The starting design was an antibody Fv modelled against an HTH gntR-type domain-containing protein from Streptomycetaceae.

Target sequence: MNIDRSVPVWPQVADELRRRLDAGRYAAGERFPGTVDIAAEFKVSQSTAQKAVVALRKEGLLYTVLGQGSFVAEK

Starting design: VH: QVQLVQSGAEVKKPGASVKVSCKAFGYTFLGYDIHWVRQAPGQGLEWVGNIVPFNGVSNYAQKFQGRVTMTRDTSISTAYMELSRLRSDDTAVYYCARIAGPGYSLDIWGQGTMVTVSS VL: DIQMTQSPSSVSASVGDRVTIACRASESIPISLNWYQQRPGKAPQLLIYAASNLQSGVPSRFSGSGSGTDFTLTINSLQPEDFATYYCQQSLLKPFTFGGGTKLEIK

Co-folded model of the target and the binder:
């Protein structure tokens, strides 16, 4: 997937991450990548990656365990 | 320095079980999921399943459902894979590998454990 | 399950050559493709993640390209240590599946 940098980038990152969750890359309770890892993979800033993760968390797709990172929520 | 060290080679008869260990060194064991991949002699790579050390959640490829159990002991930073009701076509090198966030890729591999199933 | 098809199954080339290895997925996997190198008698090692990202410590003569269903690993200026088997692997959907491998032999 190519990111179109002429429009906002973080929604495109969120869309791809959401698609990965829907496709079954991650099962409920599995560890989800952190913002540093997402930023490295997508070649985006950490703030862009963070916006994408926050959006997924607000949608109820992820939950955070303090000091341990993000995990995939039950559906 | 960062490494996964697996238990030694095993020779088993059909119908037996094998339990392979995978000990983590040089990184925070709870912070990375462990995947198991096998390779039959002269063959390619086959994903067996994974375990999440933080909470013990595991997932298995359907062809191994009912025969494989993946566990861990967080006190000694060790993951385990147990395969039961062994058949000759289970003869393979079994690898544990750490999953990296980027690409959901296997960035550190154990040295492999040869499991031979013969009568 | 997503099937991964690699071609060629083996290739023979000389030091200094440019080699390309193809990998095709049975369905679209956007950039969810990784490449591994396995030297004889050794565990696989990660070369490329997410189609085109070079893993730390991997020489820059390795590169990956593609998206969707068609992917390529390229080795520029082949070196003797590149004698190995190369595997692609999709990481989109469990069970994660590997290509059949491409054995690179150096003349």
């Amino acid at each position: 997937m190519n990111i179109d940098r002429s429009v906002p980038v973080w929604p495109q990152v969120a869309d791809e991450l959401r698609r990965r969750l829907d496709a079954g890359r991650y099962a409920a309770g599995e560890r989800f990548p952190g913002t540093v890892d997402i930023a490295a993979e997508f070649k985006v800033s950490q703030s862009t990656a963070q916006k994408a993760v926050v959006a997924l968390r607000k949608e109820g797709l992820l939950y955070t365990v303090l000091g341990q990172g993000s995990f995939v929520a039950e559906k | 320095q960062v490494q996964l060290v697996q238990s030694g080679a095993e020779v088993k008869k059909p119908g037996a079980s094998v339990k392979v260990s995978c000990k983590a060194f040089g990184y925070t064991f709870l912070g990375y999921d462990i995947h198991w991949v096998r390779q039959a002699p002269g063959q390619g790579l086959e994903w067996v399943g994974n375990i999440v050390p933080f909470n013990g959640v595991s997932n298995y490829a359907q062809k191994f459902q009912g025969r494989v159990t993946m566990t861990r002991d967080t006190s000694i930073s060790t993951a385990y894979m147990e395969l039961s009701r062994l058949r000759s076509d289970d003869t393979a090198v079994y690898y544990c590998a750490r999953i990296a966030g980027p690409g959901y890729s296997l960035d550190i591999w154990g040295q492999g454990t040869m499991v031979t199933v013969s009568s | 399950d997503i099937q991964m098809t690699q071609s060629p199954s083996s290739v023979s080339a000389s030091v200094g050559d440019r080699v390309t290895i193809a990998c095709r997925a049975s369905e679209s996997i956007p950039i969810s493709l990784n490449w591994y190198q396995q030297r004889p008698g050794k565990a696989p090692q990660l070369l490329i993640y997410a189609a085109s990202n070079l893993q730390s410590g991997v020489p820059s003569r390795f590169s990956g390209s593609g998206s969707g269903t068609d992917f390529t690993l390229t080795i520029n200026s082949l070196q003797p240590e590149d004698f190995a088997t190369y595997y692609c692997q999709q990481s989109l959907l469990k069970p994660f599946t590997f290509g059949g491998g491409t054995k690179l032999e150096i003349k």

None of these binders was made or assayed, so every structure and binding outcome is a prediction. Numbering is sequential along each chain. Binder residues are marked VH or VL, and unmarked residues belong to the target.

The Fv sat across the target loop running from G24 to R31. CDR-L3 followed its backbone and, with VL S32, held R25, while VH N50, VH N59 and VL K94 converged on E30. CDR-H3 reached the helix bearing D37 and E41, and CDR-H2 extended to the neighbouring strands. Each trial modified the best design so far, called the template.

Trial 1 made VH Y104N, replacing a CDR-H3 ring that lay against R25 and Y26. When introduced, the change was predicted to impair binding severely. No reliable pose emerged, but asparagine probably could not cover the same surface.

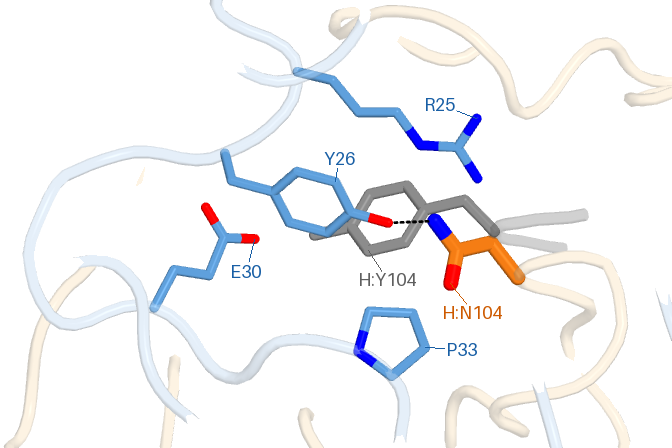
VH Y104N is shown with the old side chain gray, the new one orange, and target R25, Y26, E30 and P33 blue. The close-ups each come from a single predicted structure, whose polar contacts are dashed; the text goes by what most predictions agree on, which may be fewer bonds.

Trial 2 made VH G103A next door, where the glycine backbone hydrogen-bonded to E41. With this change, predicted affinity fell. The variant could not be placed with confidence; the loop may have needed glycine's small size or backbone freedom.

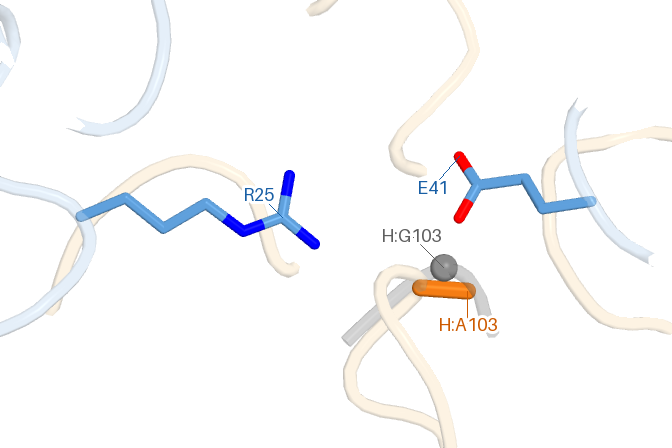
VH G103A is shown beside target R25 and E41.

Trial 3 made VH F54D in CDR-H2, where phenylalanine rested on V65, Q68 and F71. Predicted affinity was marked down. The pose was uncertain, though a carboxylate would plausibly suit this largely nonpolar patch poorly.

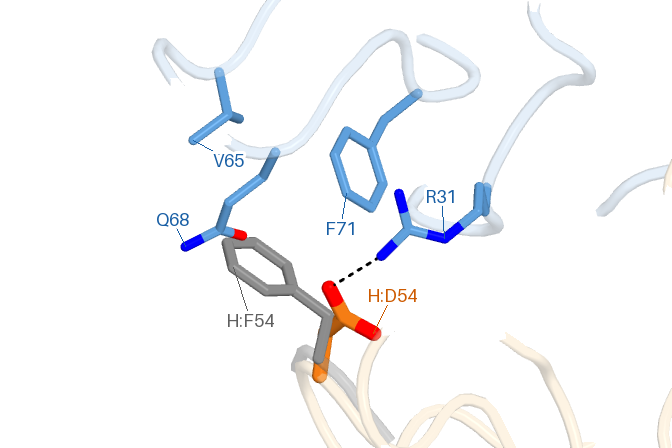
VH F54D is shown with target R31, V65, Q68 and F71.

Trial 4 made VH Y104Q, returning to the ring against R25 and Y26. Of the two, template and variant, the template was by far the better predicted binder. Again no dependable pose emerged. Both amides fared badly, suggesting that the broad aromatic face mattered.

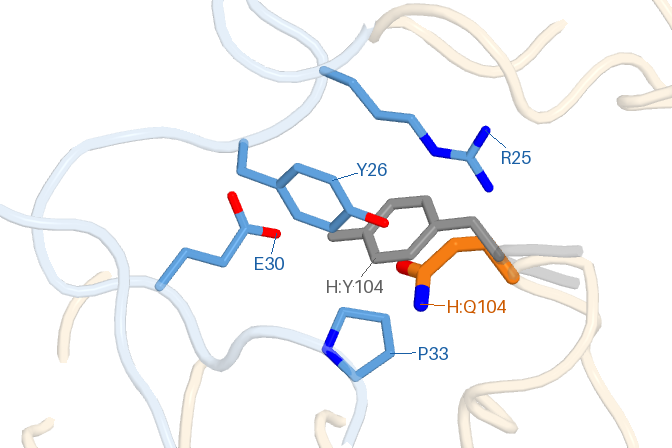
VH Y104Q is shown near target R25, Y26, E30 and P33.

Trial 5 made VL S91N in CDR-L3, where serine hydrogen-bonded to R25 through backbone and side chain. Once introduced, it greatly improved predicted binding, and the variant became the template. Asparagine made the same kinds of bond, so local contacts did not explain the gain. Elsewhere, VL N53 reached K43 and VH D33 no longer crowded the like-charged E30, hinting at a favourable shift in seating.

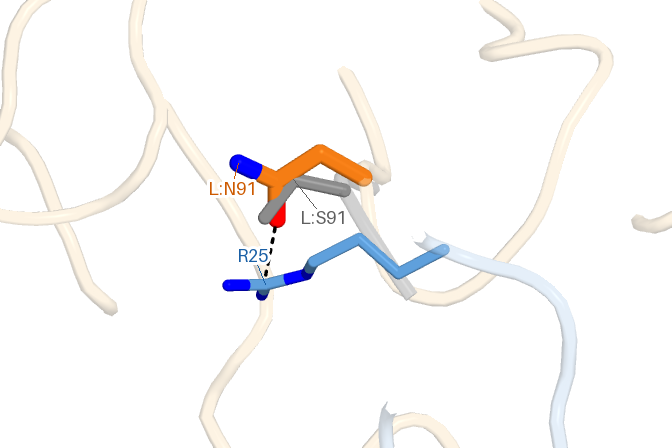
VL S91N is shown beside target R25.

Trial 6 made VH V52W in CDR-H2, where valine sat against E30. With this modification, predicted affinity fell steeply. Tryptophan leaned on R31 and F71 instead, and VH G103 gained a backbone bond to R25. However, the bonds from VH L30 to R31 and VL N53 to K43 disappeared, and VH D33 again approached E30. The bulky ring probably displaced its neighbours.

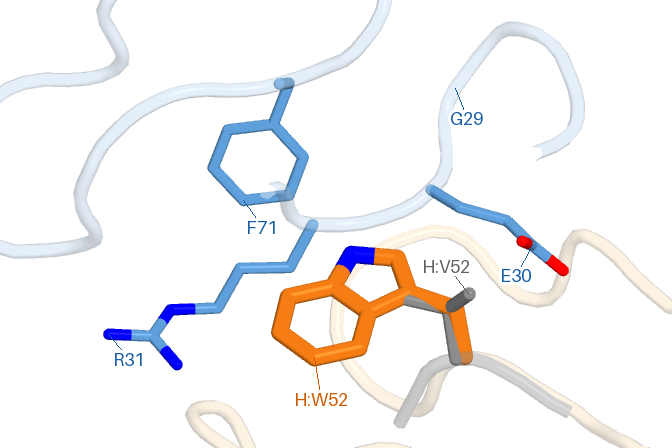
VH V52W is shown with target G29, E30, R31 and F71.

Trial 7 made VH V52N, replacing the same valine against E30. Predicted affinity was flagged as far lower. Asparagine bonded to the G29 backbone, but VH N50 lost its bond to E30 and the repulsion between VH D33 and E30 returned. Together with tryptophan, this suggested a site suited to a compact nonpolar residue.

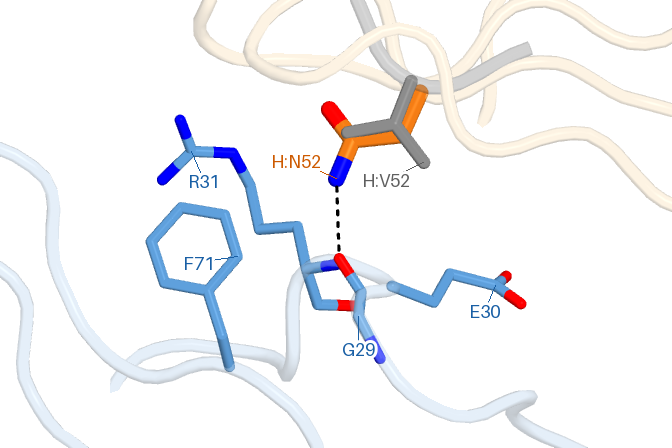
VH V52N is shown with target G29, E30, R31 and F71.

Trial 8 made VH N50R in CDR-H2, where asparagine hydrogen-bonded to E30. Between template and variant, the prediction strongly favoured the template. No trustworthy pose was obtained. Although arginine complements glutamate in charge, it may have been too long for this position.

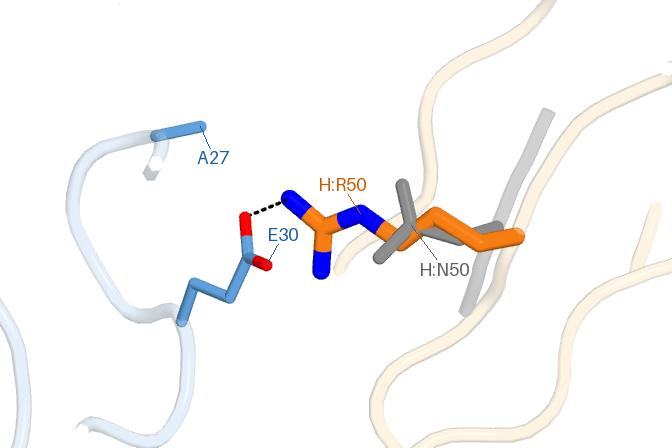
VH N50R is shown near target A27 and E30.

Trial 9 made VL A50R in CDR-L2, where alanine nestled against E41. Placed in the template, it sharply impaired predicted binding. The binding geometry remained unresolved, and lack of room may again have outweighed an attractive charge.

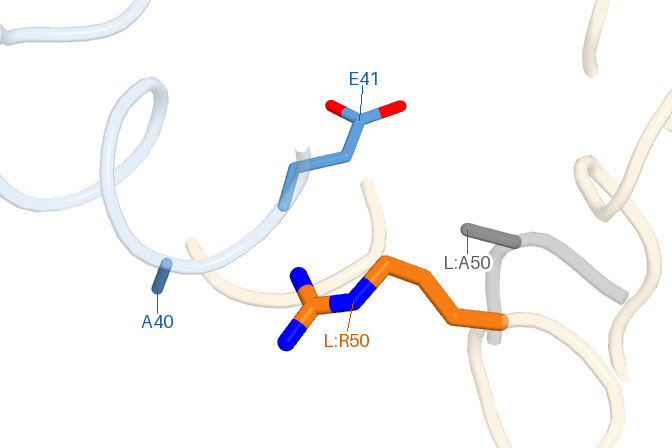
VL A50R is shown beside target A40 and E41.

Trial 10 made VL F96W in CDR-L3, where phenylalanine pressed against R25. Through this change, computed affinity dropped a long way. Tryptophan found no lasting target contact, VL N91 and VL L92 lost hydrogen bonding to R25, and VL N53 let go of K43. VH D33 also neared E30. The larger ring likely distorted the fit around R25.

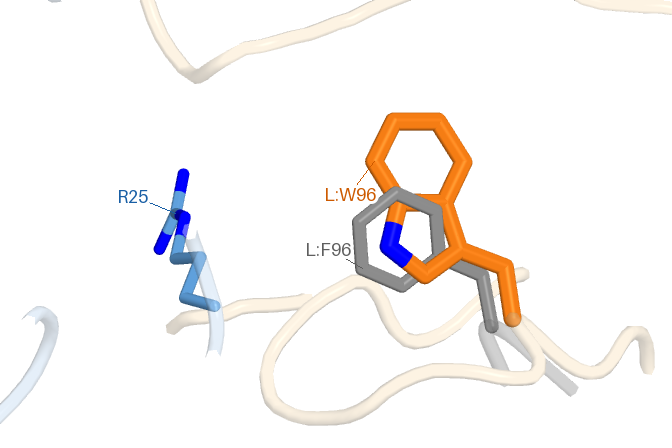
VL F96W is shown beside target R25.

Trial 11 made VL L92D in CDR-L3, where leucine touched A23 and its backbone paired with that of R25. Predicted affinity was marked up, and the variant became the template. Aspartate kept the pairing and formed a salt bridge with R19, which presumably outweighed its closeness to E16. VH G103 gained a backbone bond to R25 as VL N91 lost its own, and VL N53 released K43.

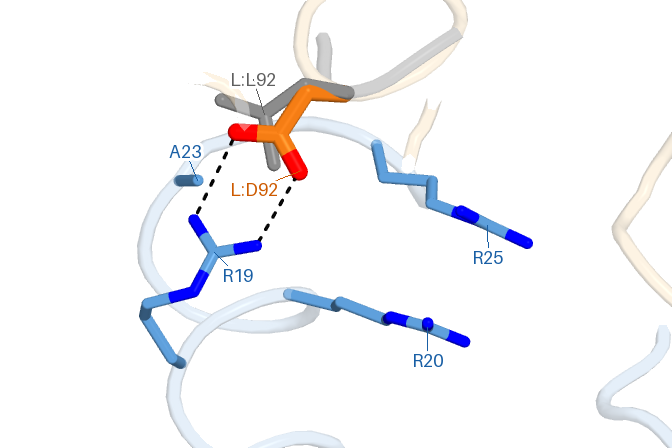
VL L92D is shown with target R19, R20, A23 and R25.

Trial 12 made VH V52M + VL K94V. The valine had contacted E30, while the CDR-L3 lysine had formed a salt bridge with E30 and bonded to the backbones of G24 and R25. Of the two designs, the template was predicted to bind far better. The variant had no reliable pose. Losing the lysine's charge was a plausible cause, but neither change was tried alone.

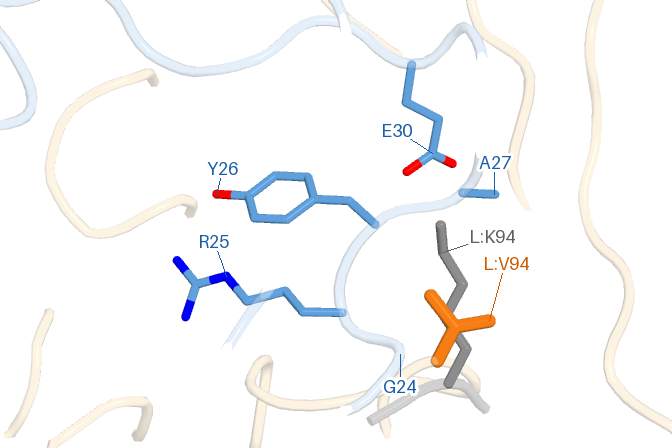
VL K94V is shown laid onto the template's pose, with target G24, R25, Y26, A27 and E30.

Trial 13 made VH P102L + VL L93A, replacing a CDR-H3 proline against D37 and a CDR-L3 leucine against G24. Introduced together, they improved predicted binding and were carried forward. The new leucine spanned D37 and A40, while alanine only grazed A23, G24 and R25. VL N53 regained K43, and the VL N91 backbone and VL F96 ring engaged R25, though VH G103 lost its bond to E41. Better coverage of the helix or a more relaxed CDR-L3 could have helped; their contributions were not separated.

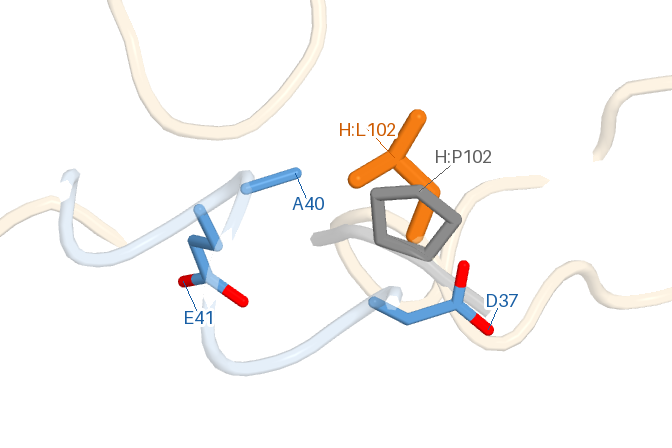
VH P102L is shown with target D37, A40 and E41.

Trial 14 made VL S32H in CDR-L1, where serine hydrogen-bonded to R25. With this change, expected affinity declined. Histidine bonded to R19 and R25 and lay against R20 and R25, but VL A50 left E41 and VL N53 left K43. Its added bulk may have bought local contacts at the expense of CDR-L2.

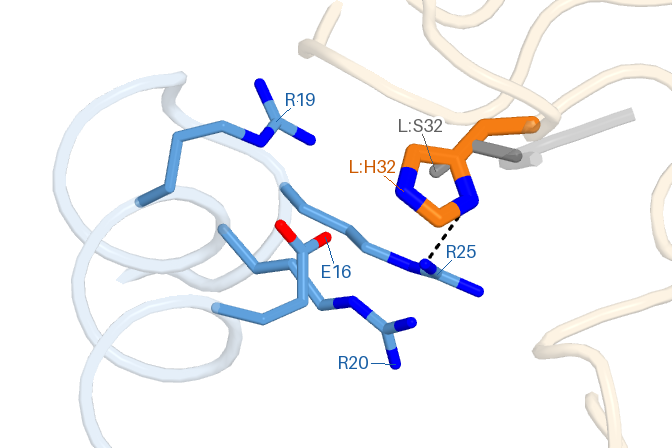
VL S32H is shown among target E16, R19, R20 and R25.

Trial 15 made VH N50K + VL S32A, replacing hydrogen-bond partners of E30 and R25 respectively. Predicted affinity registered a large drop. Lysine lay along E30 and formed a salt bridge, but VH N59 and VH Y104 lost their bonds to that glutamate. Alanine scarcely reached R25, and VL K94 lost its backbone pairing with G24. Disruption around either E30 or R25 could have been responsible.

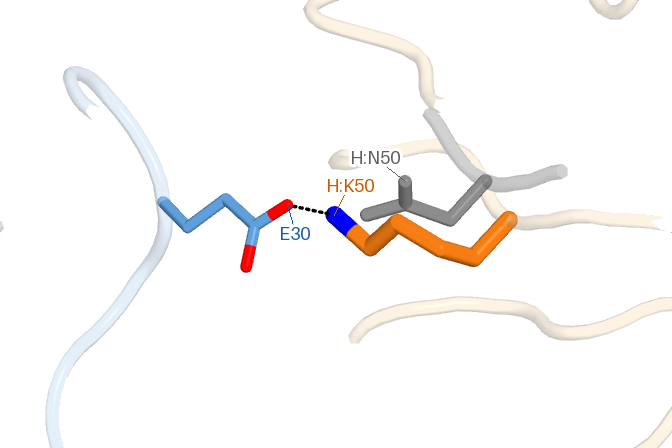
VH N50K is shown beside target E30.

The best design overall carried VH P102L + VL S91N + VL L92D + VL L93A. It was predicted to bind far better than the start, with a confidently modelled interface.

Final design: VH: QVQLVQSGAEVKKPGASVKVSCKAFGYTFLGYDIHWVRQAPGQGLEWVGNIVPFNGVSNYAQKFQGRVTMTRDTSISTAYMELSRLRSDDTAVYYCARIAGLGYSLDIWGQGTMVTVSS VL: DIQMTQSPSSVSASVGDRVTIACRASESIPISLNWYQQRPGKAPQLLIYAASNLQSGVPSRFSGSGSGTDFTLTINSLQPEDFATYYCQQNDAKPFTFGGGTKLEIK

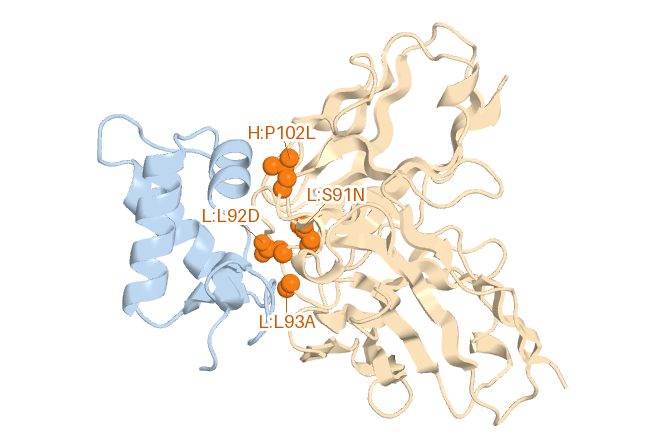
The whole final complex is shown with the target pale blue, the binder pale orange, and side chains that differ from the start as orange spheres.

The predictions favoured a binder fitted closely around R25 and E30. Near R25, that meant tyrosine at VH 104, phenylalanine at VL 96, asparagine at VL 91, a small polar serine at VL 32 and glycine at VH 103. Around E30, the best design kept asparagines at VH 50 and VH 59, compact valine at VH 52 and lysine at VL 94, although VH 59 was never varied and VL 94 changed only in a pair. At the edges, the predictions preferred an aromatic ring at VH 54, an acid at VL 92 facing R19, and leucine at VH 102 together with alanine at VL 93. They argued against trading the interface aromatics for small polar or acidic groups, enlarging VH 52, VL 32 or VL 96, and putting long basic side chains at VH 50 or VL 50 simply because a glutamate lay nearby.